The target is a T9SS type A sorting domain-containing protein from Chitinophaga, possibly just one domain of it.

Target sequence: MNFQIQGNNEKGYELIVYNFLGKKMDHLKNLNSKNELILDNYYPGIYIFQLRDKVTGGLIESGKFNVVK

Starting nanobody (VHH), numbered sequentially along the chain: QVKLEESGGGLVQAGGSLRLSCAASGSTVSFLTIGWFRQAPGKEREFVADIEWGDGDTYYADSVKGRFTIYRDNYKNTVYLQMNSLKPEDTAVYYCNAYNILTLQYYWGQGTQVTVSS

Here is the predicted structure of the unmutated complex.
Amino acid sequence: MNFQIQGNNEKGYELIVYNFLGKKMDHLKNLNSKNELILDNYYPGIYIFQLRDKVTGGLIESGKFNVVK
Amino acid sequence: QVKLEESGGGLVQAGGSLRLSCAASGSTVSFLTIGWFRQAPGKEREFVADIEWGDGDTYYADSVKGRFTIYRDNYKNTVYLQMNSLKPEDTAVYYCNAYNILTLQYYWGQGTQVTVSS
Repeated sequence: MNFQIQGNNEKGYELIVYNFLGKKMDHLKNLNSKNELILDNYYPGIYIFQLRDKVTGGLIESGKFNVVK
Repeated sequence: QVKLEESGGGLVQAGGSLRLSCAASGSTVSFLTIGWFRQAPGKEREFVADIEWGDGDTYYADSVKGRFTIYRDNYKNTVYLQMNSLKPEDTAVYYCNAYNILTLQYYWGQGTQVTVSS
């Protein structure tokens, strides 16, 4: 199963994905206007993402998504 | 309920150092990150640094990289910000914050003043 993360002006952003226990699952350091996150190795469950500004380090957006199988 | 208590602020000359502490009390199992923001008068609050609770990875704003170090006490729910080579531009109220993984919300301390004189 694939997950797409839409990025606009995102050359200065990075994405970090965590499982529900706070363990880092993925870290996408170079984002473009169109991005994909491959979820094939994820166990079913709730995951959290954070979109961060690389320059300021600030949190731009966060959210949850569910992996189902 | 999580409570965040900052300490270690004060007045220091340019080029000097301070160490801020943030003691977290209450349930911390839901933290994703704990760290620091700062706000100077008339400016928006800006990110300084944080540390991932699980993995211990650290993140810094470019303006403080190489001068500030965030680290965690292995025996306490306490995070430290070592601030070296301080500049007048670092003058601000420094707020401890924690990001809760369950609520997806920041929780904030009351802030501690850091003043750097030339």

All structures and binding outcomes here are computer predictions, not measurements.

The first trial was I101A, in the binder's CDR3, where Ile101 lay against the target's Phe20 and Ile48. Its predicted consequence for complex formation was a loss, so the starting design remained the baseline. The variant could not be placed reliably on the target. Alanine's lone methyl group probably left too much of this hydrophobic patch uncovered.

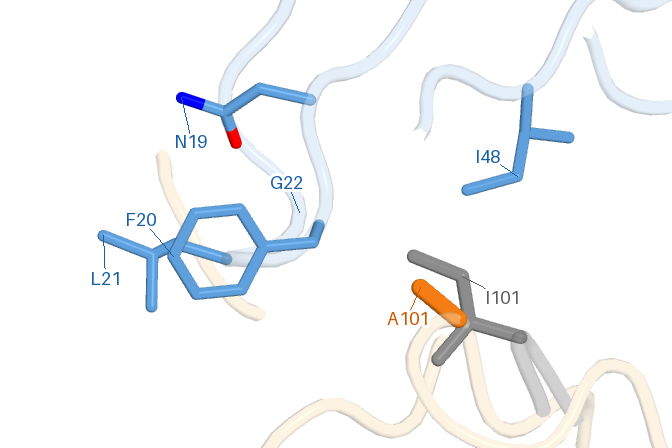
I101A near target Phe20 and Ile48, with the old side chain in gray, the new one in orange and target residues in blue. Dashes in these pictures mark polar contacts in a single prediction; the text goes by what most predictions agree on, which may be fewer bonds.

Trial 2 was D57Q/Y106F. Asp57 in CDR2 formed a salt bridge with target Lys24, and Tyr106 in CDR3 rested on target Leu59. Relative to the baseline, the pair seemed to disfavor the modelled complex and was dropped. No dependable binding geometry emerged. Losing the charge opposite Lys24 was a plausible cause, but the tyrosine hydroxyl went at the same time, so neither mutation could be blamed alone.

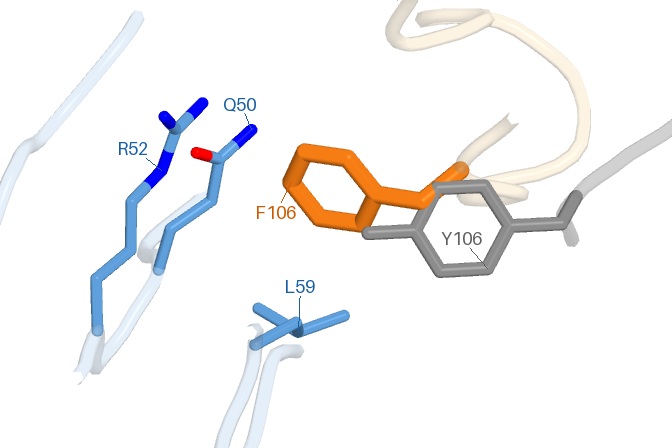
Y106F with target Gln50, Arg52 and Leu59.

Trial 3, Y106I, changed only the tyrosine beside target Leu59. The outcome was a loss of predicted binding, and Tyr106 stayed. With the variant's position uncertain, there were no contacts to explain the result, but hydrophobicity alone was apparently not enough to suit this spot.

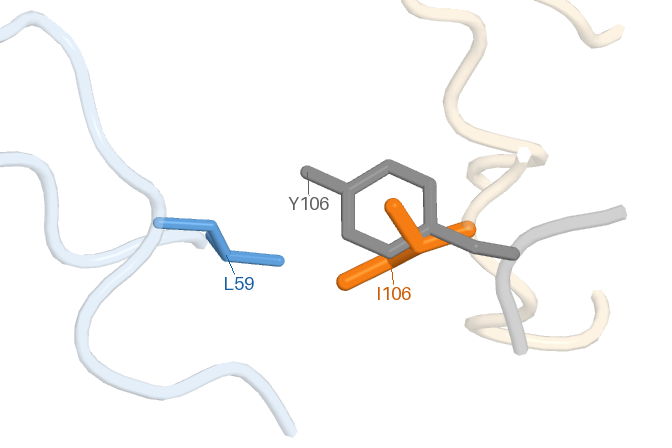
Y106I next to target Leu59.

Trial 4 was Y99G. This CDR3 tyrosine leaned on target Leu59 and hydrogen-bonded to target Ser62. The computed effect on complex formation was a loss, and the baseline stood. The model found no convincing arrangement of the two proteins. Glycine could supply neither the ring nor the hydroxyl, and it may also have loosened the base of the loop.

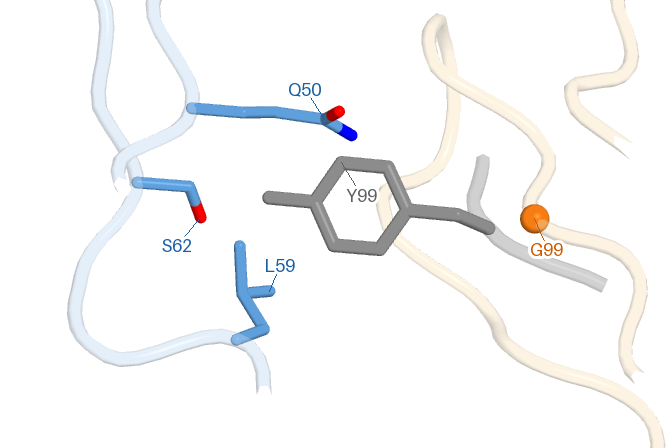
Y99G with target Gln50, Leu59 and Ser62.

Trial 5 combined Y99G/L102W, again removing the tyrosine that met target Leu59 and Ser62 while enlarging CDR3's Leu102, whose backbone hydrogen-bonded to target Lys64. Against the baseline, the pair was predicted to disfavor the complex and was discarded. The binding mode was again unclear. Since Y99G was unfavorable by itself, this showed only that tryptophan did not rescue it.

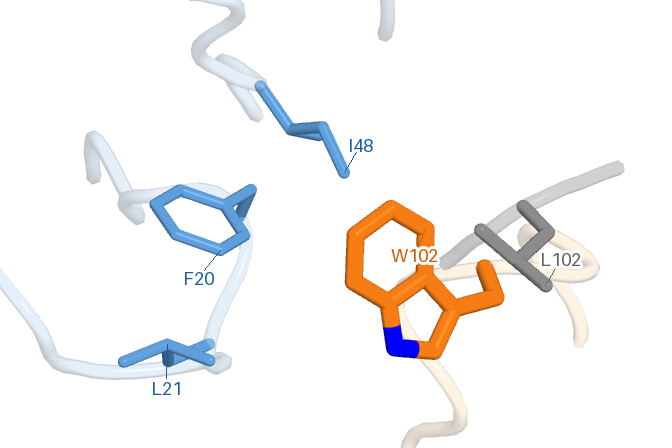
L102W with target Phe20, Leu21 and Ile48.

Trial 6 was G54R, at a CDR2 glycine with no lasting target contact. The result was a gain in predicted binding, and this became the baseline. Arg54 hydrogen-bonded to the backbone of target Leu21 and lay along Gly22 and Lys23. Binder Ile101 traded target Phe20 for Tyr18 and Gly22, which binder Leu32 stopped touching. The long side chain probably helped by reaching a loop that glycine could not, even though it brought positive charge near a lysine.

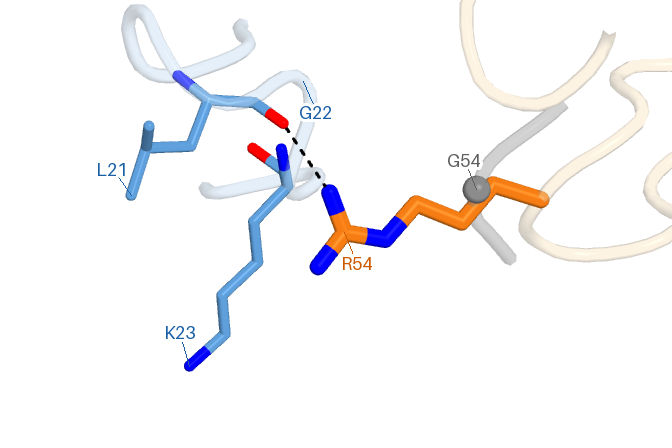
G54R with target Leu21, Gly22 and Lys23.

Trial 7 was L102V. In the new baseline, Leu102 touched target Phe20 as well as making its backbone hydrogen bond to Lys64. For modelled complex formation this made essentially no difference, and leucine was retained. Val102 gave up Phe20 but kept the hydrogen bond, suggesting that the main chain mattered more here than the extra reach of leucine.

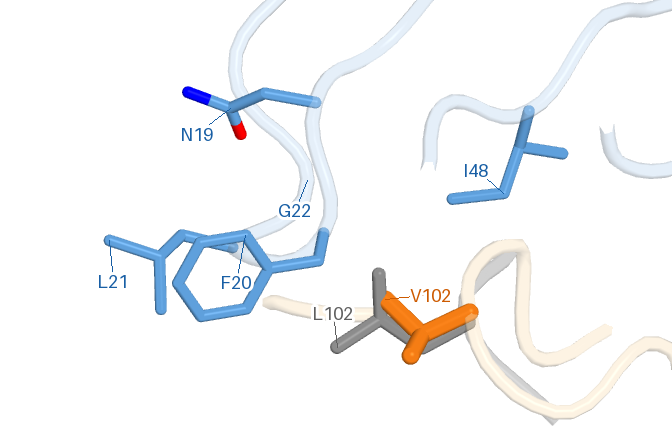
L102V beside target Phe20, Leu21 and Ile48.

Trial 8, D50I, replaced the CDR2 aspartate that formed a salt bridge with target Arg52. Compared with the baseline, it appeared to strongly disfavor the predicted complex, and Asp50 stayed. The variant had no trustworthy placement. Isoleucine cannot pair with a guanidinium group, so the arginine was probably left at the interface without its countercharge.

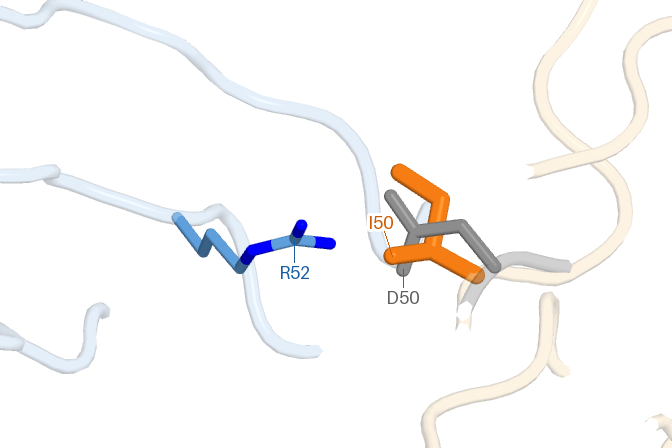
D50I and target Arg52, with the variant laid onto the earlier design's pose.

Trial 9 was L104Y, at a CDR3 leucine that only grazed target Ile48, Ser62, Gly63 and Lys64. The outcome was a large loss of predicted binding, leaving the baseline unchanged. No reliable complex was obtained, so the cause was uncertain. One possibility was that tyrosine's hydroxyl had no room or no hydrogen-bonding partner against this strand surface.

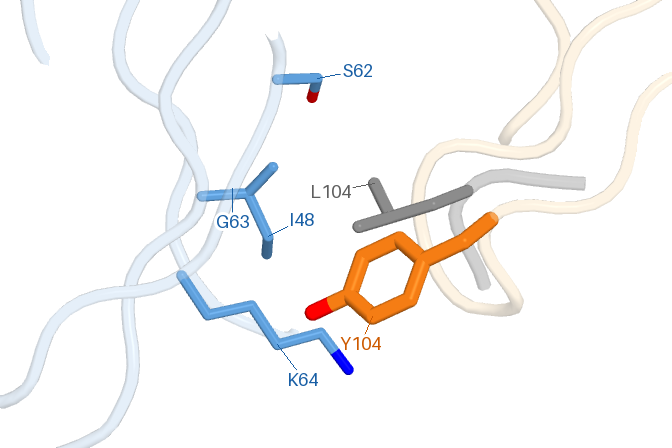
L104Y with target Ile48, Ser62, Gly63 and Lys64, the variant laid onto the earlier design's pose.

Trial 10 was L102F, at the leucine that touched target Phe20 and bonded through its backbone to Lys64. The expected consequence for complex formation was a large loss, and the mutation was set aside. The model could not settle on a binding geometry. Given that valine had been tolerated, a rigid ring may have been too bulky for this part of the loop.

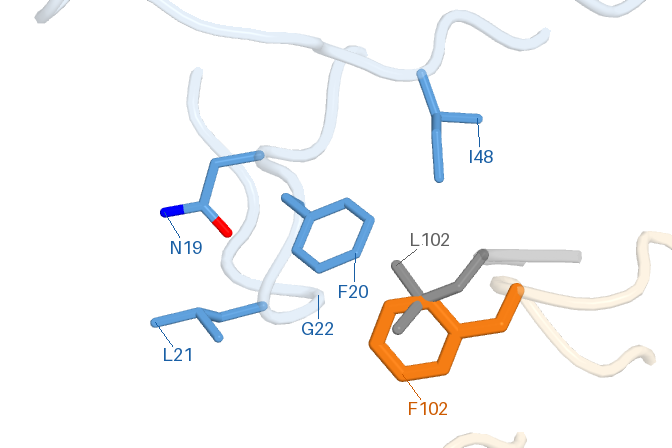
L102F near target Phe20, Leu21 and Ile48.

Trial 11 was F31N, in CDR1, where Phe31 just brushed target Leu21. Relative to the baseline, it seemed to favor the modelled complex, and it was carried forward alongside G54R. Asn31 made only light contact with Leu21 and Gly22, while binder Tyr99 gained packing against target Ser62 and binder Leu102 reached Leu21. The benefit may have been indirect, with removal of an underused ring letting CDR3 sit closer.

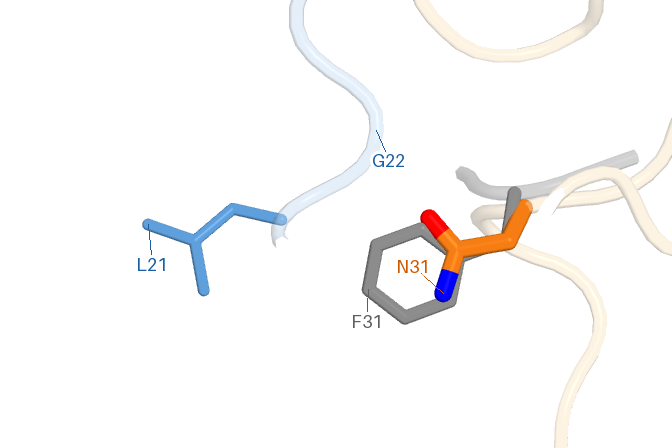
F31N with target Leu21 and Gly22.

Trial 12 was Y106K, at a tyrosine that by now only skimmed target Leu59. The result was a large drop in predicted binding, so the baseline held. The variant's placement was unreliable. Such a faint contact hardly explained a loss this large, though the added positive charge may have been unwelcome near target Arg52.

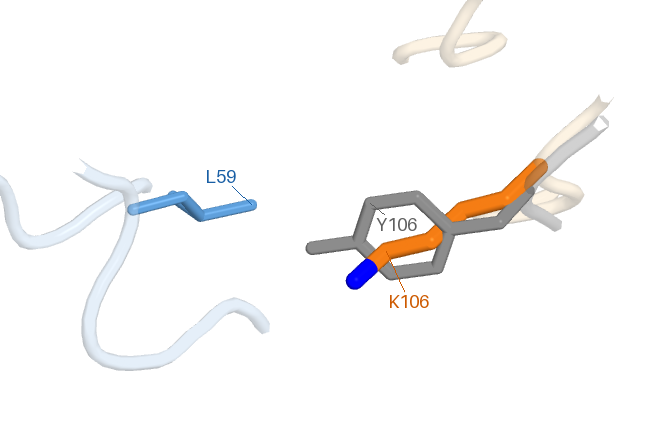
Y106K next to target Leu59.

Trial 13 was L104F, with Leu104 now resting on target Ser62. Its computed effect on complex formation was a gain, and it joined the baseline. Phe104 spread across target Ile48, Ser62, Gly63 and Lys64. Binder Tyr59 also picked up target His27, while Tyr99 lost its packing against Ser62. A flat ring probably suited the surface left open by Gly63, which has no side chain. The contrast with L104Y pointed to the hydroxyl as the earlier problem, although the two were tested on different baselines.

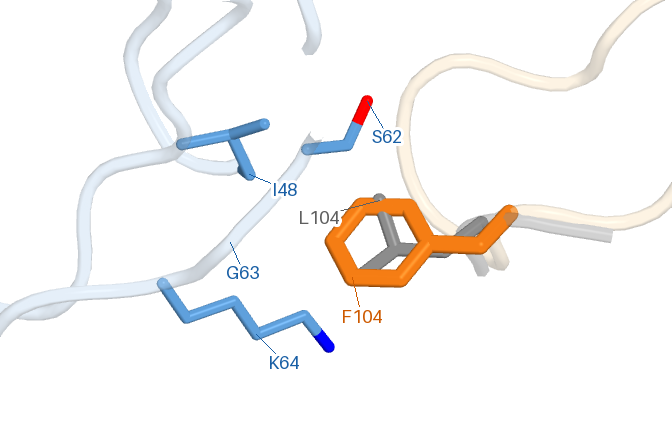
L104F with target Ile48, Ser62, Gly63 and Lys64.

Trial 14 tested L102F on this updated baseline, where Leu102 lay against target Phe20 and Leu21. The mutation was predicted to strongly disfavor the complex and was not kept. Phe102 retained those neighbors and added Gly22 and Ile48, but binder Arg54 lost a hydrogen bond to the Gly22 backbone and binder Ala61 left target Thr56. The ring may have made its own contacts at the cost of the fit elsewhere, so touching more of the target was no guarantee of a better interface.

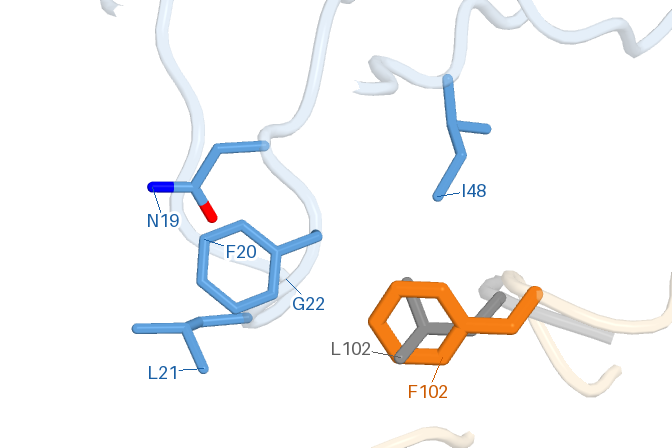
L102F with target Phe20, Leu21, Gly22 and Ile48.

Trial 15 was L102V/Y106S, changing the leucine against target Phe20 and Leu21 and the tyrosine at the fringe of target Leu59. The outcome was a gain in predicted binding, and both mutations entered the baseline. Val102 sat against Ile48 with a backbone hydrogen bond to Lys64, while Ser106 had no persistent target contact. Binder Asn31 gained a hydrogen bond to the Leu21 backbone, Arg54 and Ile101 no longer lay against Gly22, and Ala61 left Thr56. The smaller side chains may have let the loops reseat. Valine alone had been neutral, but on an older baseline, so the credit belonged to the pair.

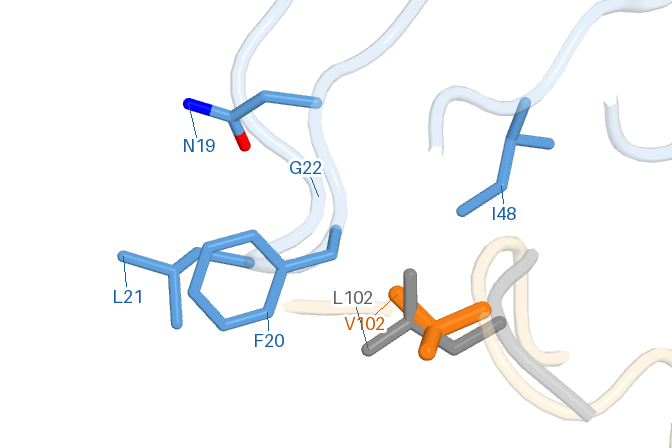
L102V with target Phe20, Leu21 and Ile48.

Trial 16 was T33Y/E52S. Thr33 in CDR1 lightly touched target Arg52, whereas Glu52 in CDR2 lay against target Tyr18, hydrogen-bonded to it and formed a salt bridge with Lys24. The predicted consequence for complex formation was a large loss, and neither mutation was adopted. Tyr33 hydrogen-bonded to Tyr18 and leaned on Arg52, but Ser52 made no stable contact. Binder Arg54 and Ile101 regained Gly22, and Asn31 lost its bond to Leu21. The tyrosine may have failed to replace the glutamate's charge pairing, or may itself have disturbed the fit.

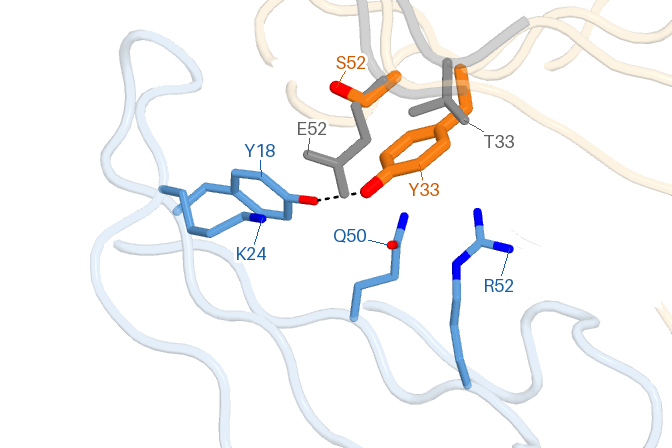
T33Y/E52S with target Tyr18, Lys24, Gln50 and Arg52.

Trial 17 was N31D, at the asparagine hydrogen-bonded to the backbone of target Leu21. Against the baseline, it seemed to strongly disfavor the modelled complex, so Asn31 stayed. No credible binding geometry was found. If the amide had been donating to a backbone carbonyl, aspartate would have removed the donor and put negative charge opposite that oxygen, a large chemical change despite the similar shape.

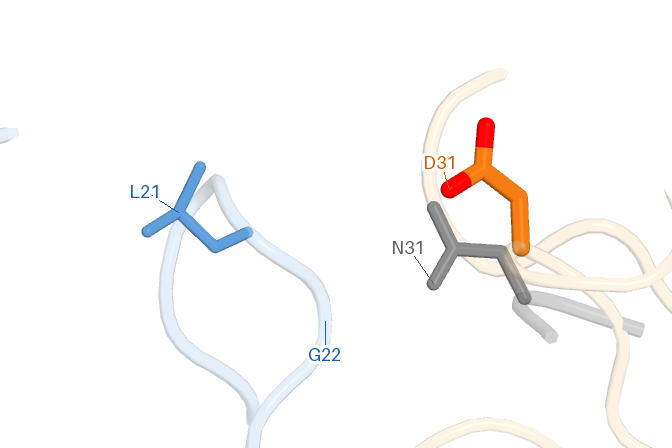
N31D with target Leu21 and Gly22.

Trial 18 was D55M/F104L. Asp55 in CDR2 made only marginal contact with target Lys24, and Phe104 covered target Ile48, Ser62, Gly63 and Lys64. The outcome was a large loss of predicted binding, and the baseline was kept. Met55 did not engage the target, Leu104 touched only Lys64, and binder Asn31 lost its hydrogen bond to Leu21. The reduced coverage agreed with the earlier preference for phenylalanine, but removing an acid near Lys24 could also have contributed.

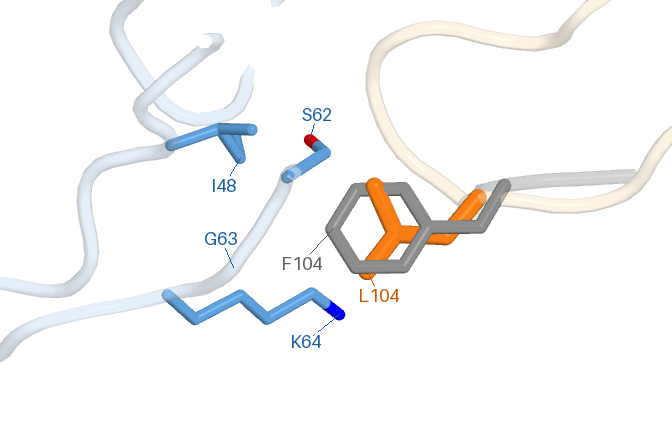
F104L with target Ile48, Ser62, Gly63 and Lys64.

The best design overall came from trial 15 and carried F31N/G54R/L102V/L104F/Y106S. It was predicted to bind far better than the starting nanobody, with a confidently modelled interface.

Final sequence: QVKLEESGGGLVQAGGSLRLSCAASGSTVSNLTIGWFRQAPGKEREFVADIEWRDGDTYYADSVKGRFTIYRDNYKNTVYLQMNSLKPEDTAVYYCNAYNIVTFQSYWGQGTQVTVSS

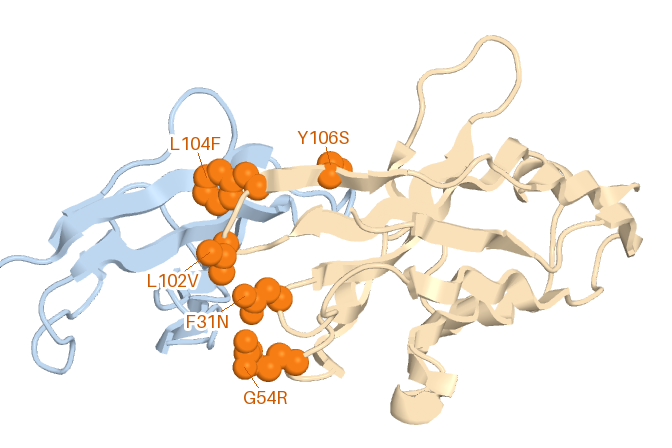
The whole final complex, with the target in pale blue, the binder in pale orange and side chains that differ from the start as orange spheres.

For this target, the predictions favored acidic CDR2 residues facing its basic side chains: Asp50 against target Arg52, and Glu52 and Asp57 against target Lys24. The evidence was clearest for Asp50, since the other two were changed only in pairs. The target's Leu21 backbone was best met by hydrogen-bonding side chains, a neutral Asn31 and a long Arg54.

In CDR3, the predictions favored Tyr99 spanning target Leu59 and Ser62, a substantial hydrophobe such as Ile101 against Tyr18, and Phe104 over Ile48 and the Ser62 to Lys64 strand. Position 102 suited a modest aliphatic residue, with valine touching Ile48 and bonding through its backbone to Lys64. Position 106 needed no direct contact, though serine was tested only together with Val102. Binder Phe47 on target Gly57 and Gly58, Tyr59 on Glu14 and Arg52, and Asp62 on Val55 completed the modelled interface but were never varied.

The changes to avoid, by these predictions, were removing the CDR2 acids, stripping the side chain at 99 or 101, and placing aspartate at 31, an aromatic ring at 102, tyrosine at 104, or isoleucine or lysine at 106.